# Substitutions in a helical minibinder against a FAS1 domain

The starting design is an 82-residue minibinder with two helices, set against a FAS1 domain-containing protein from Methanoculleus.

Target sequence: MKNIIETAKDDGRFNTLLKAIDAAGLTETLSNQGPFTVFAPTNGAFNQIPKDQLNSILSDKEQLSAILKYHVVSGKMMASDVTQQNSIQTLEGDSLTIDTSQGTVRVNNARITETDIECTNGVCHVIDSVLVPKKAEVPAQR

Starting binder: DRSRRRRRKKLRQFRAHINLFMEQFRNKYERFREKVAEILKKGGGGDPEAAKEVRKARRSFRRQMRRLYRTMMRHLRKILSQ

The predicted pose of the binder on its target:
């Protein structure tokens, strides 16, 4: 069994996530500290973000760190633990909303597609879109 | 009222977990099939090295299925017993 970073590397679906983690300076934390629960967006999830917006996020280290910490929860929460909550506070500080009402398990608007990838320092759940904290969103209107 | 809401929440959680486990089974099976197809494409039919790699892939897939099944049963038991 490998740590969160090594597990994501071996999987092959998380190359963009790993690049983002490294650019934000979080590789050591997610390799060596924990336990953490990580909601891991796939390469496909990142591809849904317009290139201009993604480039903007990747060039702003403070914003990138906040977005990545929004995917991380302190403690080890298996999927059964996650679905017992209505909301879960992240390392970023803001909470994720858990919804099971539509025959799926959703974290905010992201659908969990694979669960309980156990690592030495936590657990990963795969999601199909990137989680963005409300503070990092551009208001559509005022 | 409270009892009905709690039962509805459990049923929603149960249904969501079943669907999620079924999706994971399908995805792991499709990955396994793709891996076997790739091995056979490289080695061709009857190649002993290809046959050995297929057996390794099959053992890995069986291990993944057993783990997924055990995890599913643990989660379902937890939802029902809560």
């Amino acid at each position: 069994m490998k740590n969160i970073i090594e597990t994501a590397k071996d999987d092959g679906r998380f190359n963009t996530l790993l690049k983002a983690i490294d650019a934000a300076g979080l590789t050591e934390t997610l390799s060596n500290q924990g336990p953490f629960t990580v909601f891991a967006p796939t390469n496909g999830a990142f591809n849904q973000i317009p290139k201009d917006q993604l480039n903007s996020i990747l060039s702003d280290k403070e914003q990138l760190s906040a977005i990545l910490k929004y995917h991380v929860v302190s403690g080890k929460m298996m999927a059964s633990d996650v679905t017992q909550q209505n909301s879960i506070q992240t390392l970023e500080g803001d909470s994720l909303t858990i919804d099971t009402s539509q025959g799926t398990v959703r974290v905010n608007n992201a659908r969990i597609t694979e669960t309980d990838i156990e690592c030495t320092n936590g657990v990963c759940h795969v999601i199909d879109s990137v989680l963005v904290p409300k503070k990092a969103e551009v208001p559509a209107q005022r | 009222d409270r009892s009905r809401r709690r039962r509805r929440k459990k049923l929603r959680q149960f249904r969501a977990h079943i669907n999620l486990f079924m999706e994971q089974f399908r995805n792991k099976y499709e990955r396994f099939r793709e891996k076997v197809a790739e091995i056979l494409k490289k080695g061709g039919g009857g190649d002993p090295e290809a046959a050995k790699e297929v057996r390794k892939a099959r053992r890995s897939f069986r291990r993944q299925m057993r783990r997924l099944y055990r995890t599913m049963m643990r989660h379902l038991r937890k939802i029902l017993s809560q």

The binder's first helix lies across target residues T100 to V105 and R111 to T115, with binder L20 in the middle. Its second helix reaches target A79 to D81, D116 and E118. All structures and effects here come from a prediction model, and real binding may differ. Each mutant is compared with the parent, the best design up to that point.

## E to R at position 23

Binder E23, in the first helix, forms a salt bridge with target R111 and rests against T113. With arginine here, predicted affinity falls. The model cannot place the mutant reliably, plausibly because an attractive charge pair becomes two neighboring positive charges.

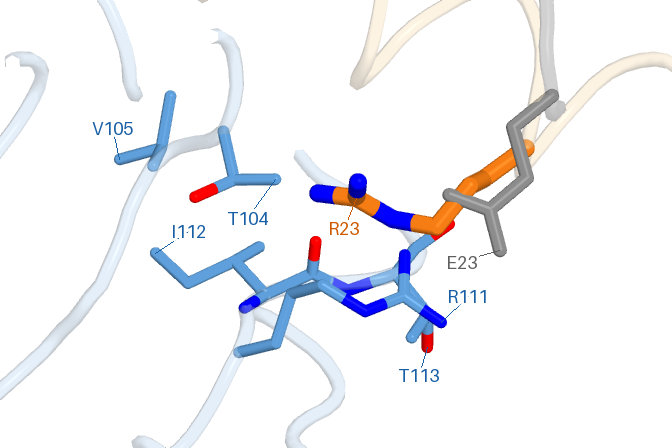
E to R at position 23, overlaid on the parent's pose near target R111 and T113, with the old side chain gray, the new one orange and target residues blue. These views use one predicted model apiece and draw its polar contacts as dashes; the text goes by what most predictions agree on, which may be fewer bonds.

## G to A at position 45

Binder G45 sits in the connecting loop, with no lasting target contact. Alanine leaves predicted affinity about level. It makes no contact either, and although binder E23 loses its packing on target T113 and binder R31 its salt bridge to E114, neither loss seems to matter much.

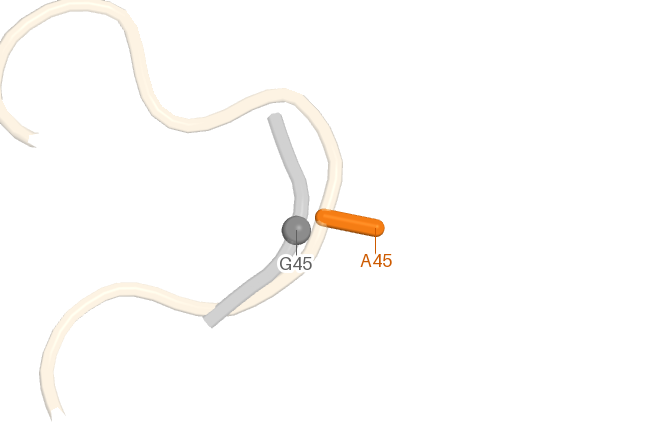
G to A at position 45, with the parent overlaid on the new pose and no target residue nearby.

## H to N at position 17

Binder H17, in the first helix, leans on target T83. The mutant is about as likely to bind, by the model. Asparagine only grazes target T83 and V105, which suggests that the ring's packing contributes little.

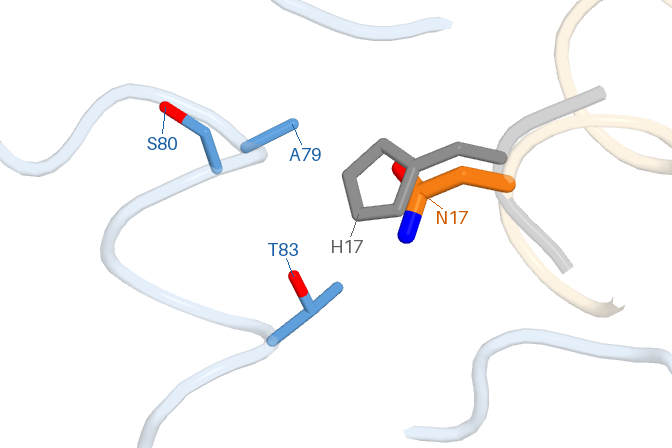
H to N at position 17, beside target A79, S80 and T83.

## T to N at position 71

In the second helix, binder T71 packs against target D116. Predicted affinity rises, and this mutant becomes the parent. N71 just brushes target M78 and D116. Elsewhere, binder Q24 gains a hydrogen bond to target T115, while binder R67 loses one to the D116 backbone. The benefit may come from a small adjustment in how the helices sit.

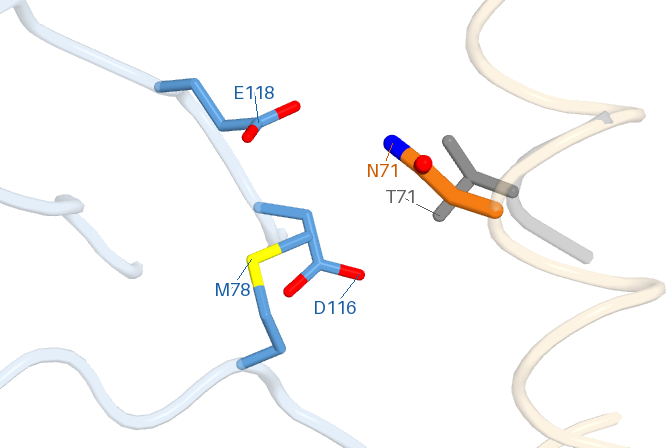
T to N at position 71, with target M78, D116 and E118.

## Q to E at position 24

Binder Q24, in the first helix, packs against target E114 and hydrogen bonds to T115, including its backbone. Glutamate makes the design far less likely to bind, by the model. No dependable pose emerges. The substitution removes a hydrogen bond donor and puts a negative charge near target E114 and D116, both probably costly.

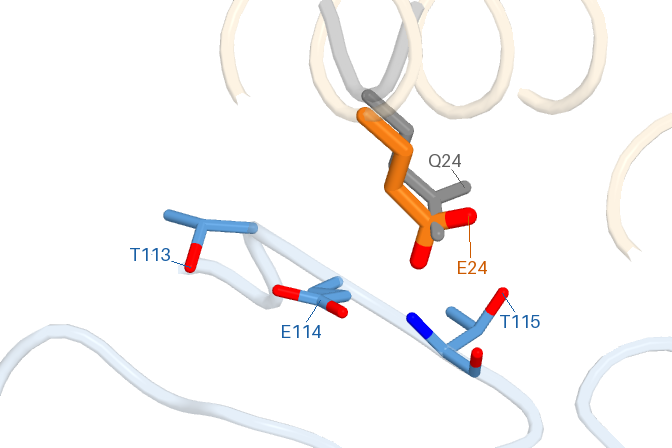
Q to E at position 24, overlaid on the parent's pose beside target T113 to T115.

## K to R at position 9

Early in the first helix, binder K9 hydrogen bonds to target N86. Predicted affinity hardly moves, so lysine stays. Arginine holds no steady contact, implying that this peripheral bond is dispensable.

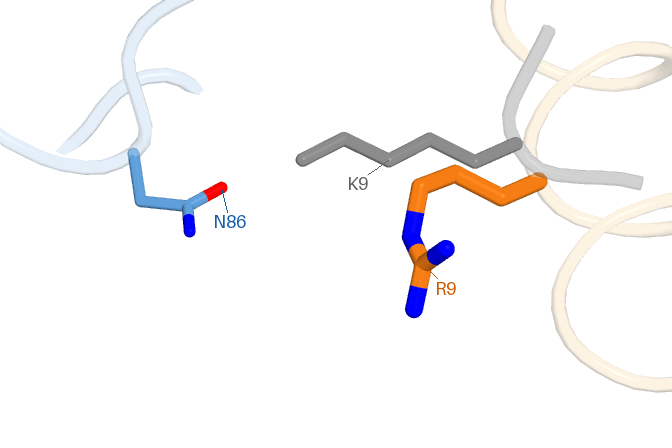
K to R at position 9, near target N86.

## K to R at position 52

Binder K52, in the second helix, has no regular partner on the target. The model finds the mutant no more or less likely to bind. Arginine keeps the charge and also stays clear of the interface.

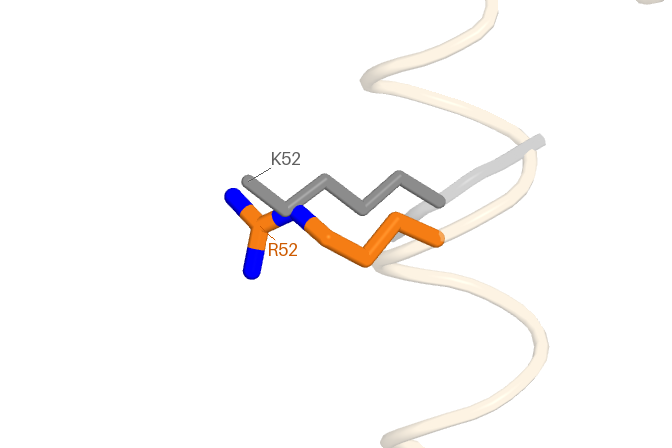
K to R at position 52, with no target residue in range.

## F to Y at position 21

Binder F21, in the first helix, makes no consistent target contact. Predicted affinity rises sharply, and tyrosine is carried forward. Y21 lightly touches target A79, T115 and D116, and its hydroxyl may suit this partly polar patch. Binder H17 also gains packing on target T100, while binder R12 loses packing on S101 and binder Q13 its bond to the T83 backbone. These modest changes do not fully explain so large a gain.

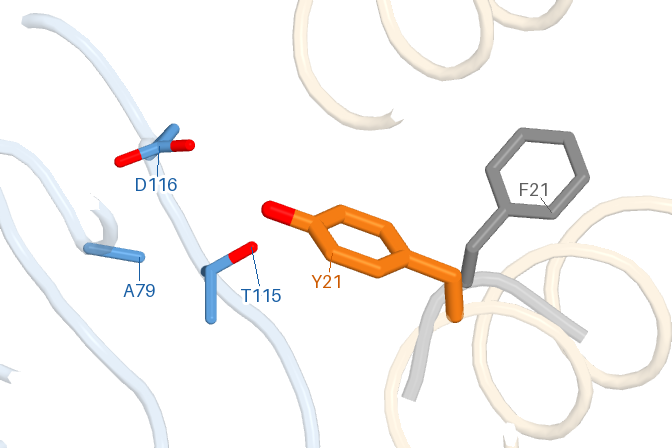
F to Y at position 21, beside target A79, T115 and D116.

## Q to R at position 64

Binder Q64, in the second helix, does not engage the target. Predicted affinity is essentially unchanged. Arginine finds no partner for its added charge.

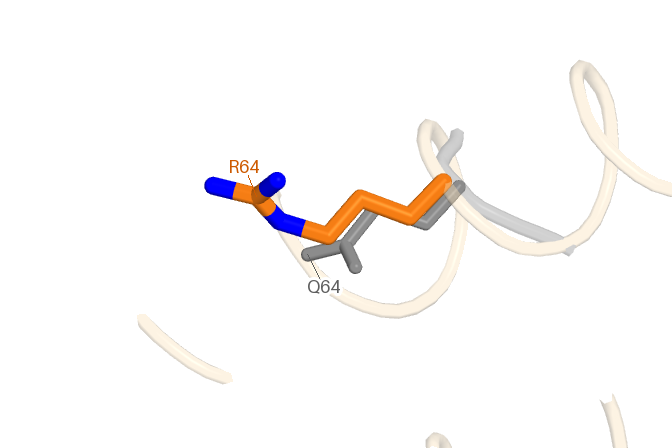
Q to R at position 64, with no target residue close by.

## Q to L at position 24

The parent's Q24 still rests on target E114 and hydrogen bonds to T115. With leucine, predicted affinity falls steeply. The model again finds no trustworthy pose. Leucine is uncharged, so repulsion cannot explain both results at this position; like glutamate, it has no side-chain donor to offer the target backbone.

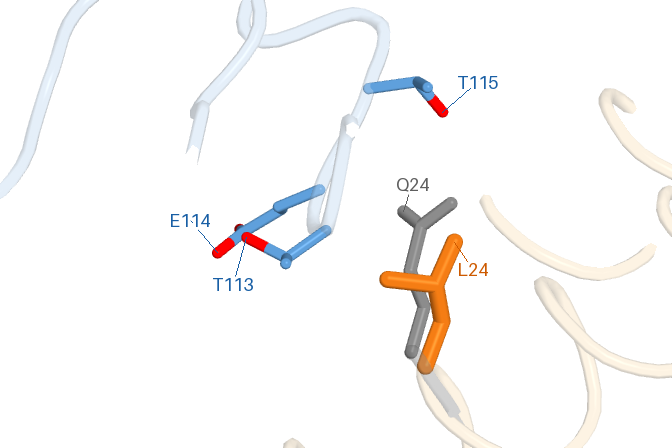
Q to L at position 24, overlaid on the parent's pose next to target E114 and T115.

## L to F at position 20

Binder L20 nestles among target V105, I112, T113 and T115. By the model, the phenylalanine mutant is much less likely to bind. The ring keeps the other contacts but loses T113, while binder A16 leaves target T104 and binder N19 loses its bond to the G103 backbone. Phenylalanine seems too bulky for this hydrophobic patch and may lift the helix.

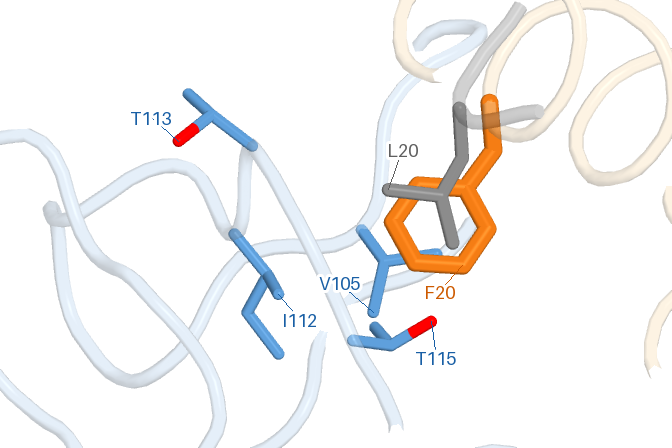
L to F at position 20, against target V105, I112, T113 and T115.

## L to F at position 20, E to I at position 23, Q to R at position 24

These binder residues supply the packing around target I112, the salt bridge to R111 and the hydrogen bonds to T115, respectively. Predicted affinity falls a long way. There is no reliable pose to inspect. Phenylalanine is already costly alone, so the effects of isoleucine and arginine remain unknown.

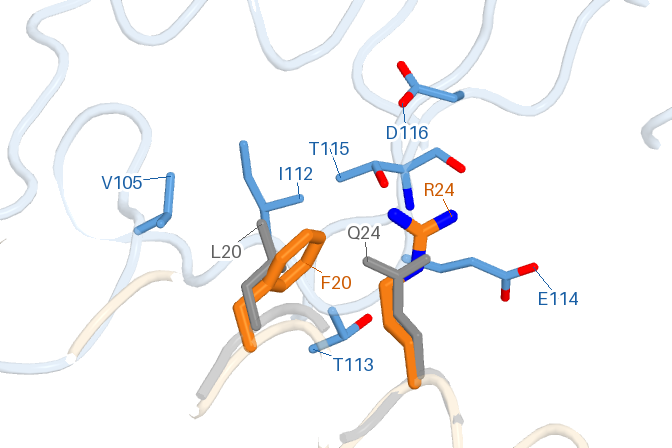
L to F at position 20 and Q to R at position 24, overlaid on the parent's pose near target V105 and I112 to D116.

## Q to K at position 13, Q to T at position 24, K to R at position 28

Along the parent's first helix, Q13 packs on target T100, Q24 contacts E114 and T115, and K28 forms a salt bridge with E114. The mutant is more likely to bind, by the model, and takes over as parent.

Binder K13 hydrogen bonds to the target's T83 backbone. T24 keeps the E114 packing and the T115 backbone bond but gives up the other bond to T115. R28 keeps the salt bridge and adds bonds to the T115 and D116 backbone. Binder Y21, N27 and R31 gain contacts with target T115, T113 and D11, respectively, while binder H17, H75 and K78 lose some packing. Threonine's hydroxyl and arginine's several donors plausibly suit the exposed backbone, but no single substitution can be credited.

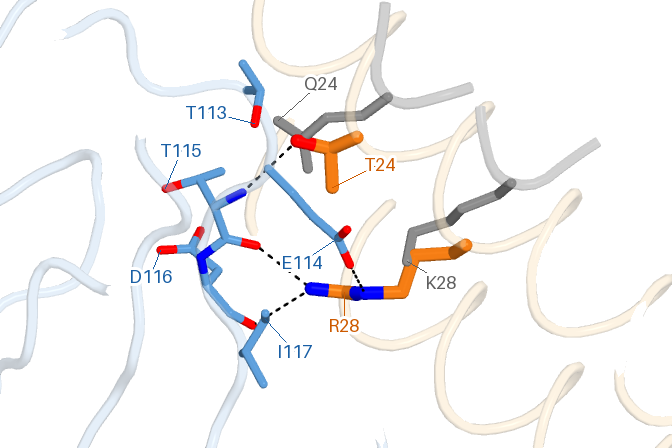
Q to T at position 24 and K to R at position 28, along target T113 to I117.

## R to E at position 70

Binder R70, in the second helix, has no stable target contact. Reversing its charge makes little difference to predicted affinity. Glutamate also touches nothing, so it is probably too distant to matter.

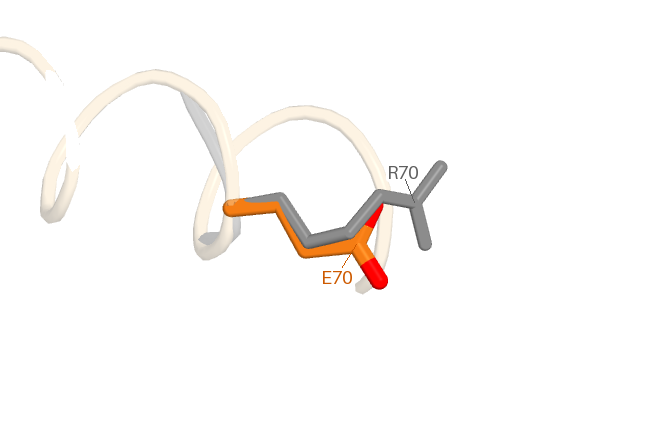
R to E at position 70, with no target residue within reach.

## S to E at position 3, R to N at position 12, H to A at position 75

In the binder's first helix, S3 is free of the target and R12 skims T100 and S101. In the second, H75 packs on target S80 and hydrogen bonds to T83. Predicted affinity holds roughly steady, and the parent is retained. E3 makes no contact, N12 packs on target S101, and A75 keeps only the S80 contact. New interactions of binder Y21 with target D116 and binder K78 with D81 may offset the losses.

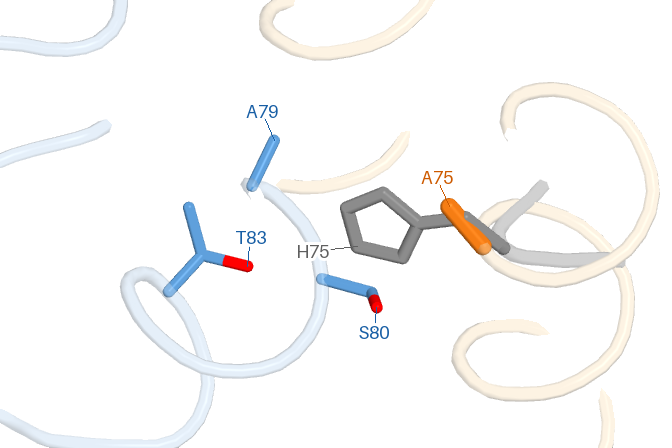
H to A at position 75, near target A79, S80 and T83.

## Q to R at position 64

In the current parent, Q64 remains out of contact with the target. This mutant, too, is about as likely to bind, by the model. As before, arginine reaches no target residue.

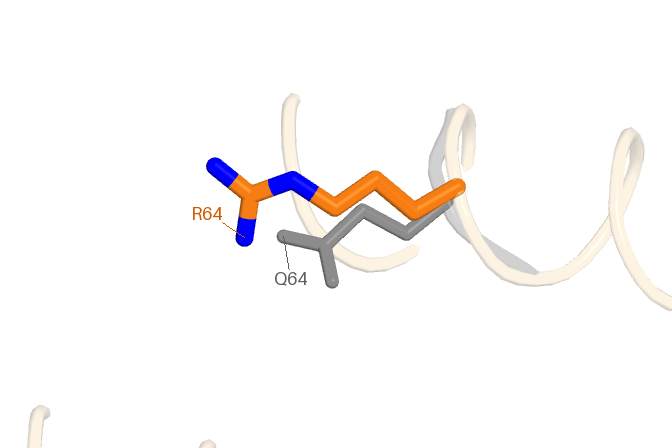
Q to R at position 64 in the current parent, with no target residue nearby.

## The best design and what the target favors

The best design carries K13, Y21, T24, R28 and N71. It has a confidently modelled interface and is far more likely to bind than the start, by the model.

Final binder: DRSRRRRRKKLRKFRAHINLYMETFRNRYERFREKVAEILKKGGGGDPEAAKEVRKARRSFRRQMRRLYRNMMRHLRKILSQ

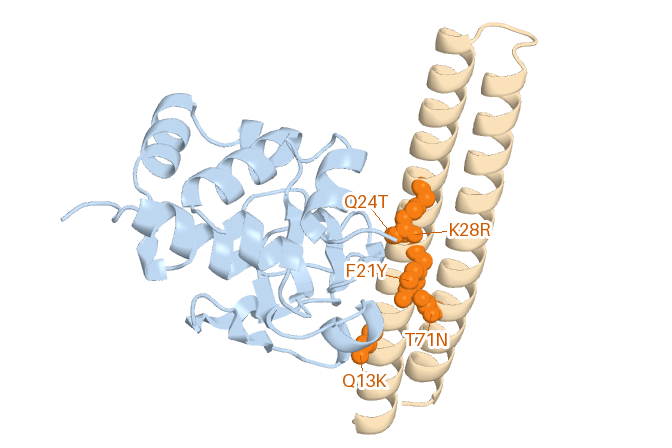
The final complex, with the target pale blue, the binder pale orange and the substituted side chains as orange spheres.

The predictions favor a first helix anchored along target R111 to D116. Binder position 20 suits leucine against target V105 and I112, and position 23 an acid facing R111. Position 24 appears to need a polar donor, glutamine or threonine, for the T115 backbone. Tyrosine at 21 gives the largest predicted gain from one substitution, and asparagine at 71 also helps. Arginine at 28 and lysine at 13 are supported only as a set with T24.

The tested substitutions away from the interface barely affect predicted affinity. The ones the model argues against are central: phenylalanine at 20, arginine at 23, and glutamate or leucine at 24.